The surface covered by this 70-residue minibinder lay on a TraK domain-containing protein from Enterobacteriaceae. It had two neighbouring parts: a helix carrying both greasy and charged side chains, and an exposed strand edge flanked by loops.

Target sequence: RHWETAQAYEKLLIALNRAVLTDTIPDGYGEGKPLADGINVPGGFSATPQKAWSGDKLRVDSYELRNANTWGVALREQDFWKPGVRAVMFDSNAQTLMGGGRLTVTVIRENGEGTDGQR

Starting binder: MSKKIGVRMMIFFEDVWFKIEFSLSRNGEGEAELEVERGEPRPDREPALRRFREALREEFLELFEELARR

A model of the two together, with the target as the first chain:
Amino acid sequence: RHWETAQAYEKLLIALNRAVLTDTIPDGYGEGKPLADGINVPGGFSATPQKAWSGDKLRVDSYELRNANTWGVALREQDFWKPGVRAVMFDSNAQTLMGGGRLTVTVIRENGEGTDGQR
Amino acid sequence: MSKKIGVRMMIFFEDVWFKIEFSLSRNGEGEAELEVERGEPRPDREPALRRFREALREEFLELFEELARR
């Protein structure tokens, strides 16, 4: 029932990322459409929305990231950050996404951050 | 069938950035690292750092077992 609040915040973030990797919706989360502009996309990359899960406190948005260049572009989590983002995850430990390469980037952010008082 | 072997993430916790990277090896050993990428080291952050490390170990072991069943 209160899966999201029954865990320390640190464990919650890690558990959500694991849940995404195993495609297992956590108890209390619902499916939805990813935010069209839910992440910052650095130049050279394109992002196609894939899925979203929404809980009471947090939401998860996943995108297929593609390097549109013919050369490699460095993967830096902070380049995808925007206000409200709490975690950015790549499903690869590669430091560079090769030209034409693809991977999944997942963003965990506060749900409803802009509706009840900005932090 | 083949599953992701490595993962990178950054957690933006207050004014501190934690970078986490882990990988799964075929011989059953996992490697996980957590480091502070930005922010001042402060004693009041030690409990949070410890909890992130413990959470990473717990979820990492579960992920290993799940992928190994495939």

The binder's first strand paired with the target's Arg86 to Phe90, while its helix lay across the target's Glu10, Lys11, Ile14 and Arg18. Every structure and binding effect below came from a prediction model, so each is a plausible guess and none was measured. Substitutions were always in the binder, and each round was compared with the reference, the best design up to that point.

In round 1, K19L+L56E ranked far worse. The binder's Lys19 had only grazed the target's Glu77 and Gln95, and its Leu56 the target's Ile14. The variant could not be docked reliably. Putting a charge beside greasy Ile14 was a plausible cause, but the two substitutions were not separated.

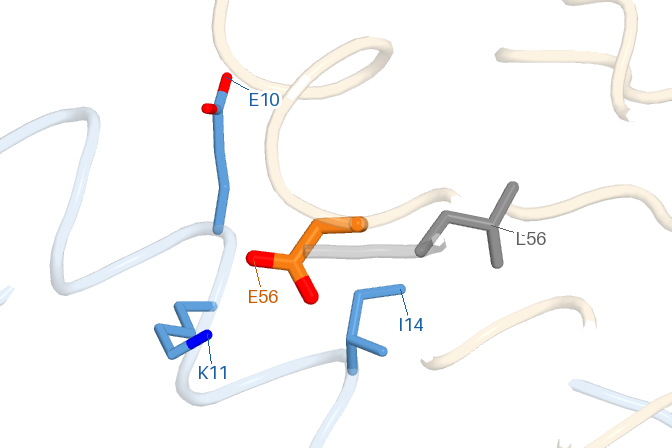
L56E near the target's Glu10, Lys11 and Ile14, with the old side chain in gray, the new one in orange and target residues in blue. Throughout, dashed lines are the polar contacts of just the one model drawn; the text goes by what most predictions agree on, which may be fewer bonds.

R8S, in round 2, was predicted to be tolerated. The binder's Arg8, on the first strand, had formed a salt bridge with the target's Glu77 and hydrogen bonds to the backbone of Leu75 and Ala94. Serine gave these up, but hydrogen-bonded to Glu77 and kept the backbone pairing with Phe90 and Ser92, which may have been enough.

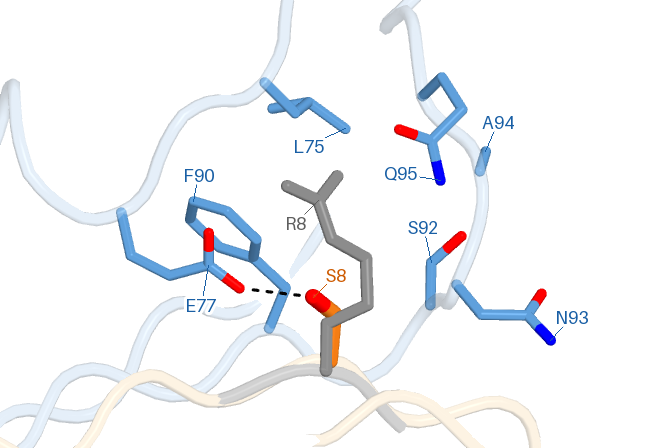
R8S with the target's Leu75, Glu77, Phe90 and Ser92 to Gln95.

The predicted effect of I11E in round 3 was negative. Ile11, on the same strand, had lightly touched the target's Leu13, Ile14, Arg86 and Ala87, and with glutamate the model found no dependable binding mode. A carboxylate was probably costly in this largely nonpolar spot between the target's helix and strand.

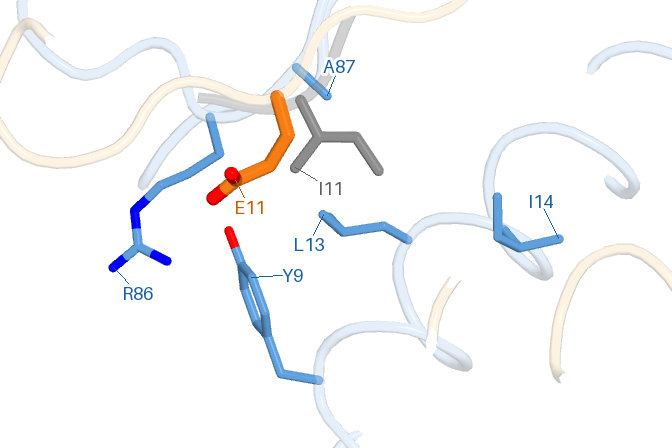
I11E among the target's Tyr9, Leu13, Ile14, Arg86 and Ala87.

With E37M in round 4, the modelled interface improved, and the variant became the reference. Neither residue at this third-strand position held a steady contact with the target, so the reason was unclear. Elsewhere, the binder's Ile11, Phe13 and Trp17 gained contacts with the target's Asn17, Glu10 and Trp81 respectively, while its Phe12 drew away from Trp81 and Val85.

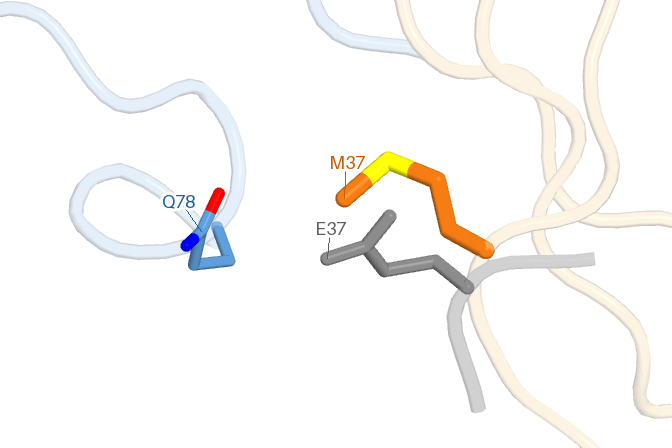
E37M and the target's Gln78.

Round 5 brought A55L, which ranked about level with the reference. Ala55, on the binder's helix, had only brushed the target's Ile14. Leucine rested against both Ile14 and Lys11, but the added contact brought no predicted gain.

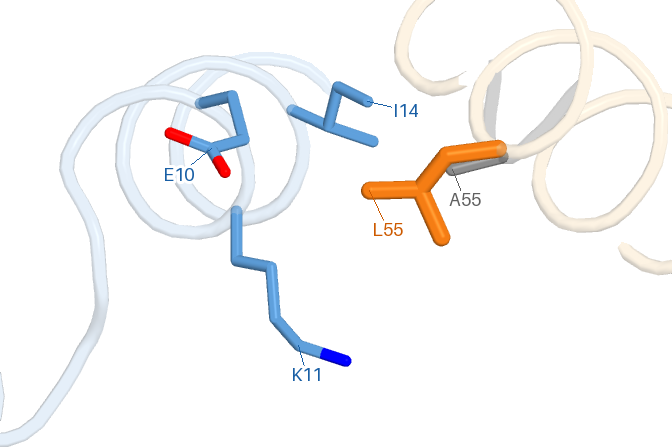
A55L facing the target's Glu10, Lys11 and Ile14.

A55V, in round 6, was likewise predicted to be neutral. Valine made firmer contact with the target's Ile14 than alanine had, again suggesting that filling this space offered little. Alanine stayed.

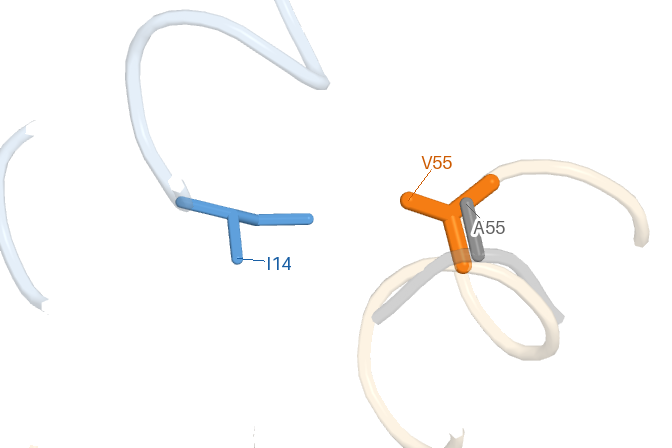
A55V beside the target's Ile14.

The calculation disfavored W17N in round 7. The binder's Trp17, on the second strand, had leaned on the target's Trp81, whereas asparagine made no lasting contact. The binder's Phe12 moved onto Trp81 and Gln78, but apparently could not make up for the missing aromatic surface.

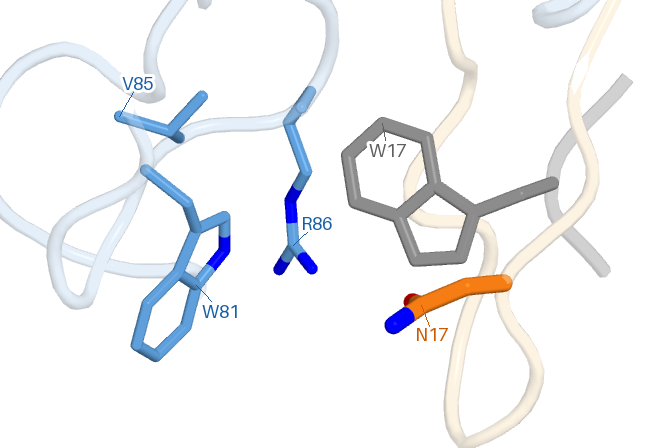
W17N near the target's Trp81, Val85 and Arg86.

In round 8, F12D+R38E was predicted to be damaging. The binder's Phe12 had lain against the target's Arg86 and paired with its backbone. Aspartate kept both interactions and added a salt bridge, while binder position 38 stayed clear of the target. The new ion pair did not make a better design, though this round could not assign the loss to either substitution.

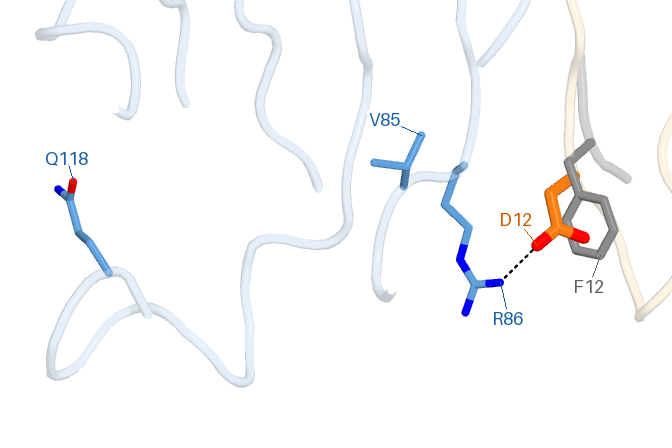
F12D with the target's Val85, Arg86 and Gln118.

The modelled interface deteriorated sharply with F13A in round 9. Phe13, on the binder's first strand, had covered the target's Tyr9 and Glu10, and without its ring the binder could not be placed with any certainty. The ring probably anchored that end of the interface.

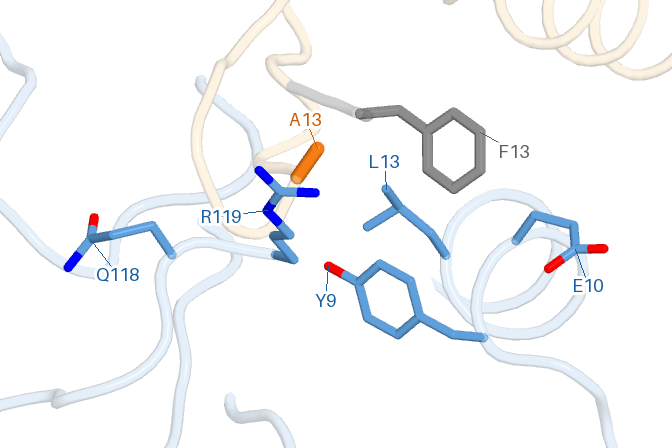
F13A, laid onto the earlier design's pose, with the target's Tyr9, Glu10 and Leu13.

Round 10 combined V7P+L56V, and the predicted effect was positive. Both were carried forward. Proline kept valine's contacts with the target's Leu21 and Met89, and the new Val56 still met the target's Ile14. The binder's Gly6 switched its backbone hydrogen bond from Ser92 to Asn93, and its Lys4 also reached Asn93. Proline may have stiffened the loop leading into the first strand, but neither substitution could be credited alone.

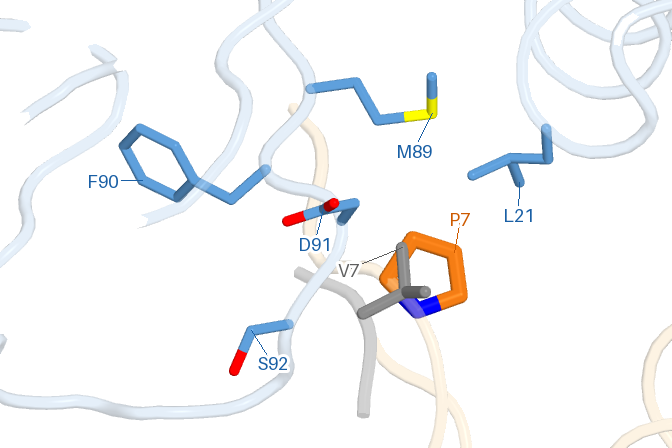
V7P next to the target's Leu21 and Met89 to Ser92.

G6A ranked worse in round 11. Alanine touched the target's Ser92 but lacked glycine's backbone bond to Asn93, and the binder's Arg8 lost its close fit against Leu75 and Glu77. Glycine can adopt backbone angles that alanine finds awkward, and this loop may have needed that freedom.

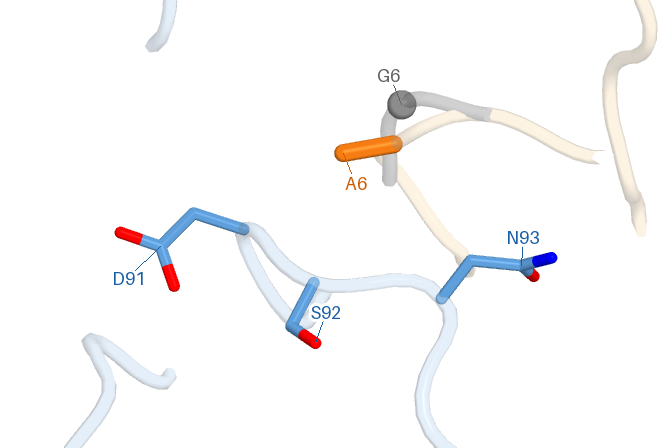
G6A beside the target's Asp91, Ser92 and Asn93.

In round 12, G6A+F12D was strongly disfavored by the calculation. Ala6 kept the backbone bond to the target's Asn93 this time, so breaking that bond could not be a general explanation for alanine's cost. Asp12 again formed a salt bridge with the target's Arg86, while the binder's Met10 lost side-chain contact with Val88. The drop exceeded that of G6A alone, suggesting that aspartate added to the harm.

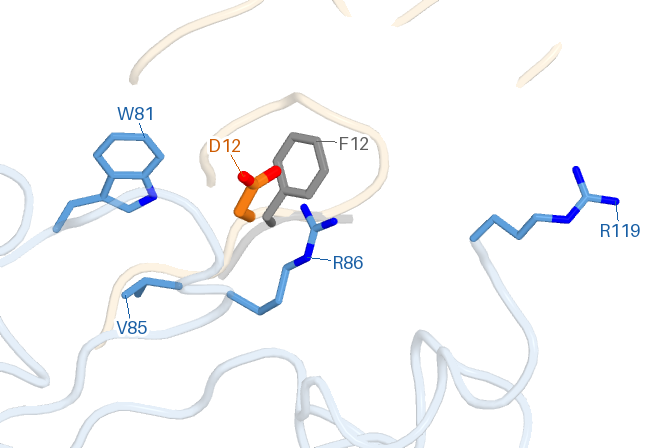
F12D with the target's Trp81, Val85, Arg86 and Arg119.

F64A made essentially no difference to the ranking in round 13. Neither phenylalanine nor alanine engaged the target steadily from this point on the binder's helix, which likely explained the indifference. Phenylalanine was retained.

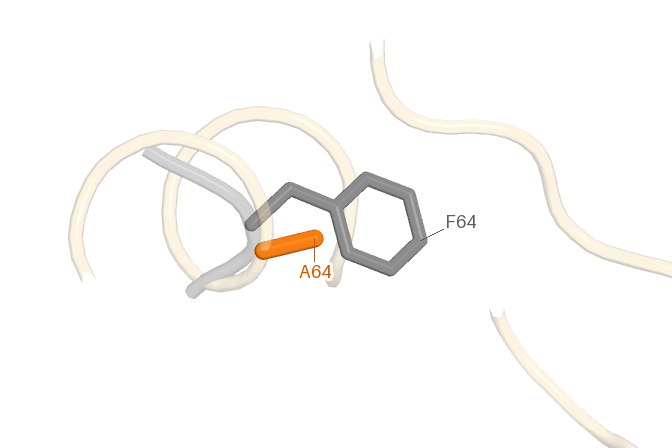
F64A, with no target residue close enough to be drawn.

Round 14, F13A+L49A, ranked below the reference. Ala13 lost the ring's contacts with the target's Tyr9 and Glu10, while position 49, on the binder's helix, had no steady partner on the target either way. This agreed with the earlier result for F13A, although the drop was milder, and both the reference and the added substitution differed.

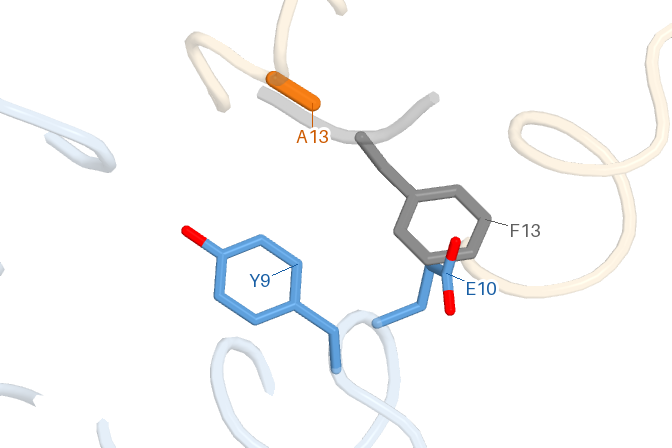
F13A opposite the target's Tyr9 and Glu10.

E62P, in round 15, was predicted to be advantageous and gave a new reference. The binder's Glu62 had formed a salt bridge with the target's Arg18 in the starting design, but by now hardly reached it. Proline made no steady contact, and the only gain was a distant one, between the binder's Arg8 and the target's Gln95. The contacts did not explain the benefit, and proline usually disrupts helices, so this made a poor general rule.

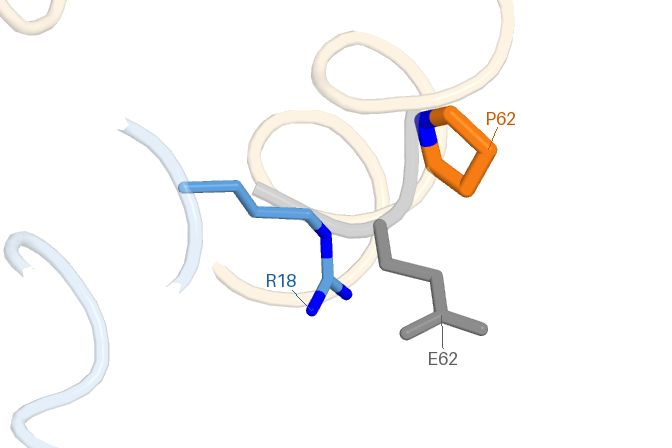
E62P near the target's Arg18.

On its own in round 16, F12D had a negative predicted effect. Aspartate preserved the strand pairing and added a salt bridge and a further hydrogen bond with the target's Arg86. However, the binder's Met10 lost side-chain contact with Trp81 and Val88, and its Ile11 with Ile14. An exposed ion pair must compete with water, and it seemed a poor trade for a ring that supported the neighbouring packing.

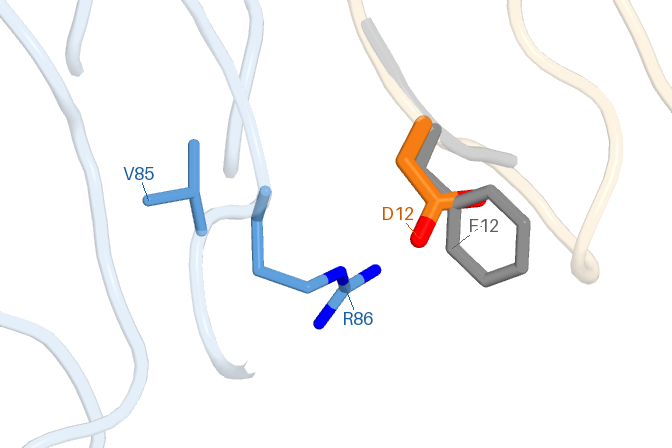
F12D alongside the target's Val85 and Arg86.

When A55L returned in round 17, the modelled interface deteriorated. Alanine had touched the target's Lys11, and leucine reached Ile14 as well. Meanwhile, the binder's Ile11, Arg51 and Glu59 lost close contact with the target's Ile14, Glu10 and Lys11 respectively. Since leucine had been tolerated earlier, the intervening substitutions may have left less room for it.

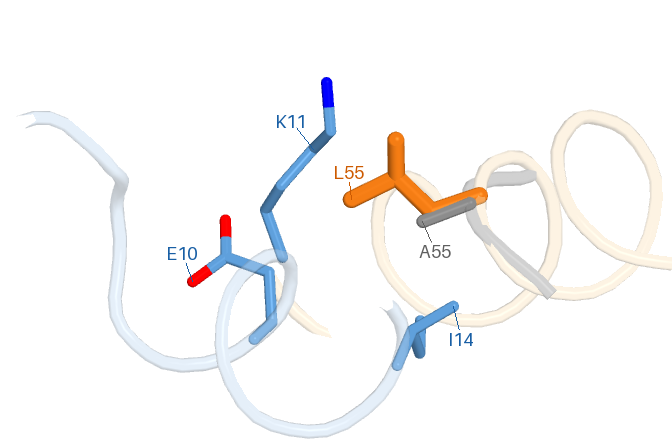
A55L against the target's Glu10, Lys11 and Ile14.

The best design overall was the reference from round 15, carrying V7P+E37M+L56V+E62P. It ranked far better than the start, and its interface was predicted with confidence.

Final binder: MSKKIGPRMMIFFEDVWFKIEFSLSRNGEGEAELEVMRGEPRPDREPALRRFREAVREEFLPLFEELARR

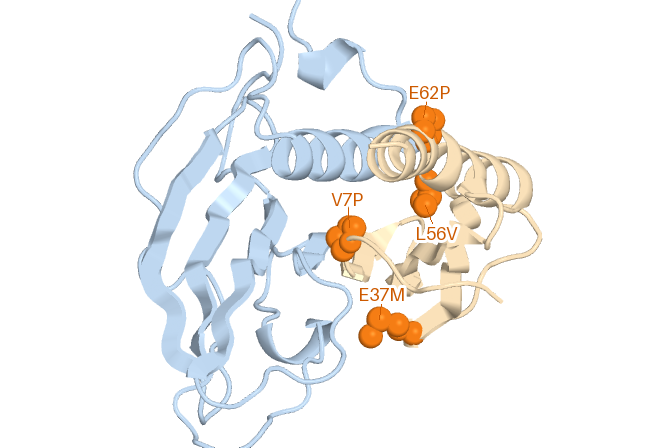
The final complex, with the target in pale blue, the binder in pale orange and the side chains that differ from the start as orange spheres.

Taken together, the predictions favored a binder strand paired with the target's edge through the backbone of positions 8, 10 and 12, and preceded by glycine at 6. They favored a nonpolar side chain at binder position 11, near the target's Leu13 and Ile14, and aromatic rings at 12, 13 and 17, against the target's Arg86, Tyr9 and Trp81. Position 8 accepted either arginine or serine as a partner for the target's Glu77. Met37, which touched the target's Gln78 in the final model, was preferred to glutamate, and Pro62 was favored for unclear reasons.

On the binder's helix, the best model covered the target's Ile14 with the nonpolar Phe52, Val56 and Phe60 and kept position 55 small. Arg51 and Glu59 formed salt bridges with the target's Glu10 and Lys11, although neither they nor Phe52 and Phe60 were varied. The predictions argued against acids at binder positions 11 and 12, and possibly 56, against alanine at 6 or leucine at 55 in the final setting, and against removing the rings at 13 and 17.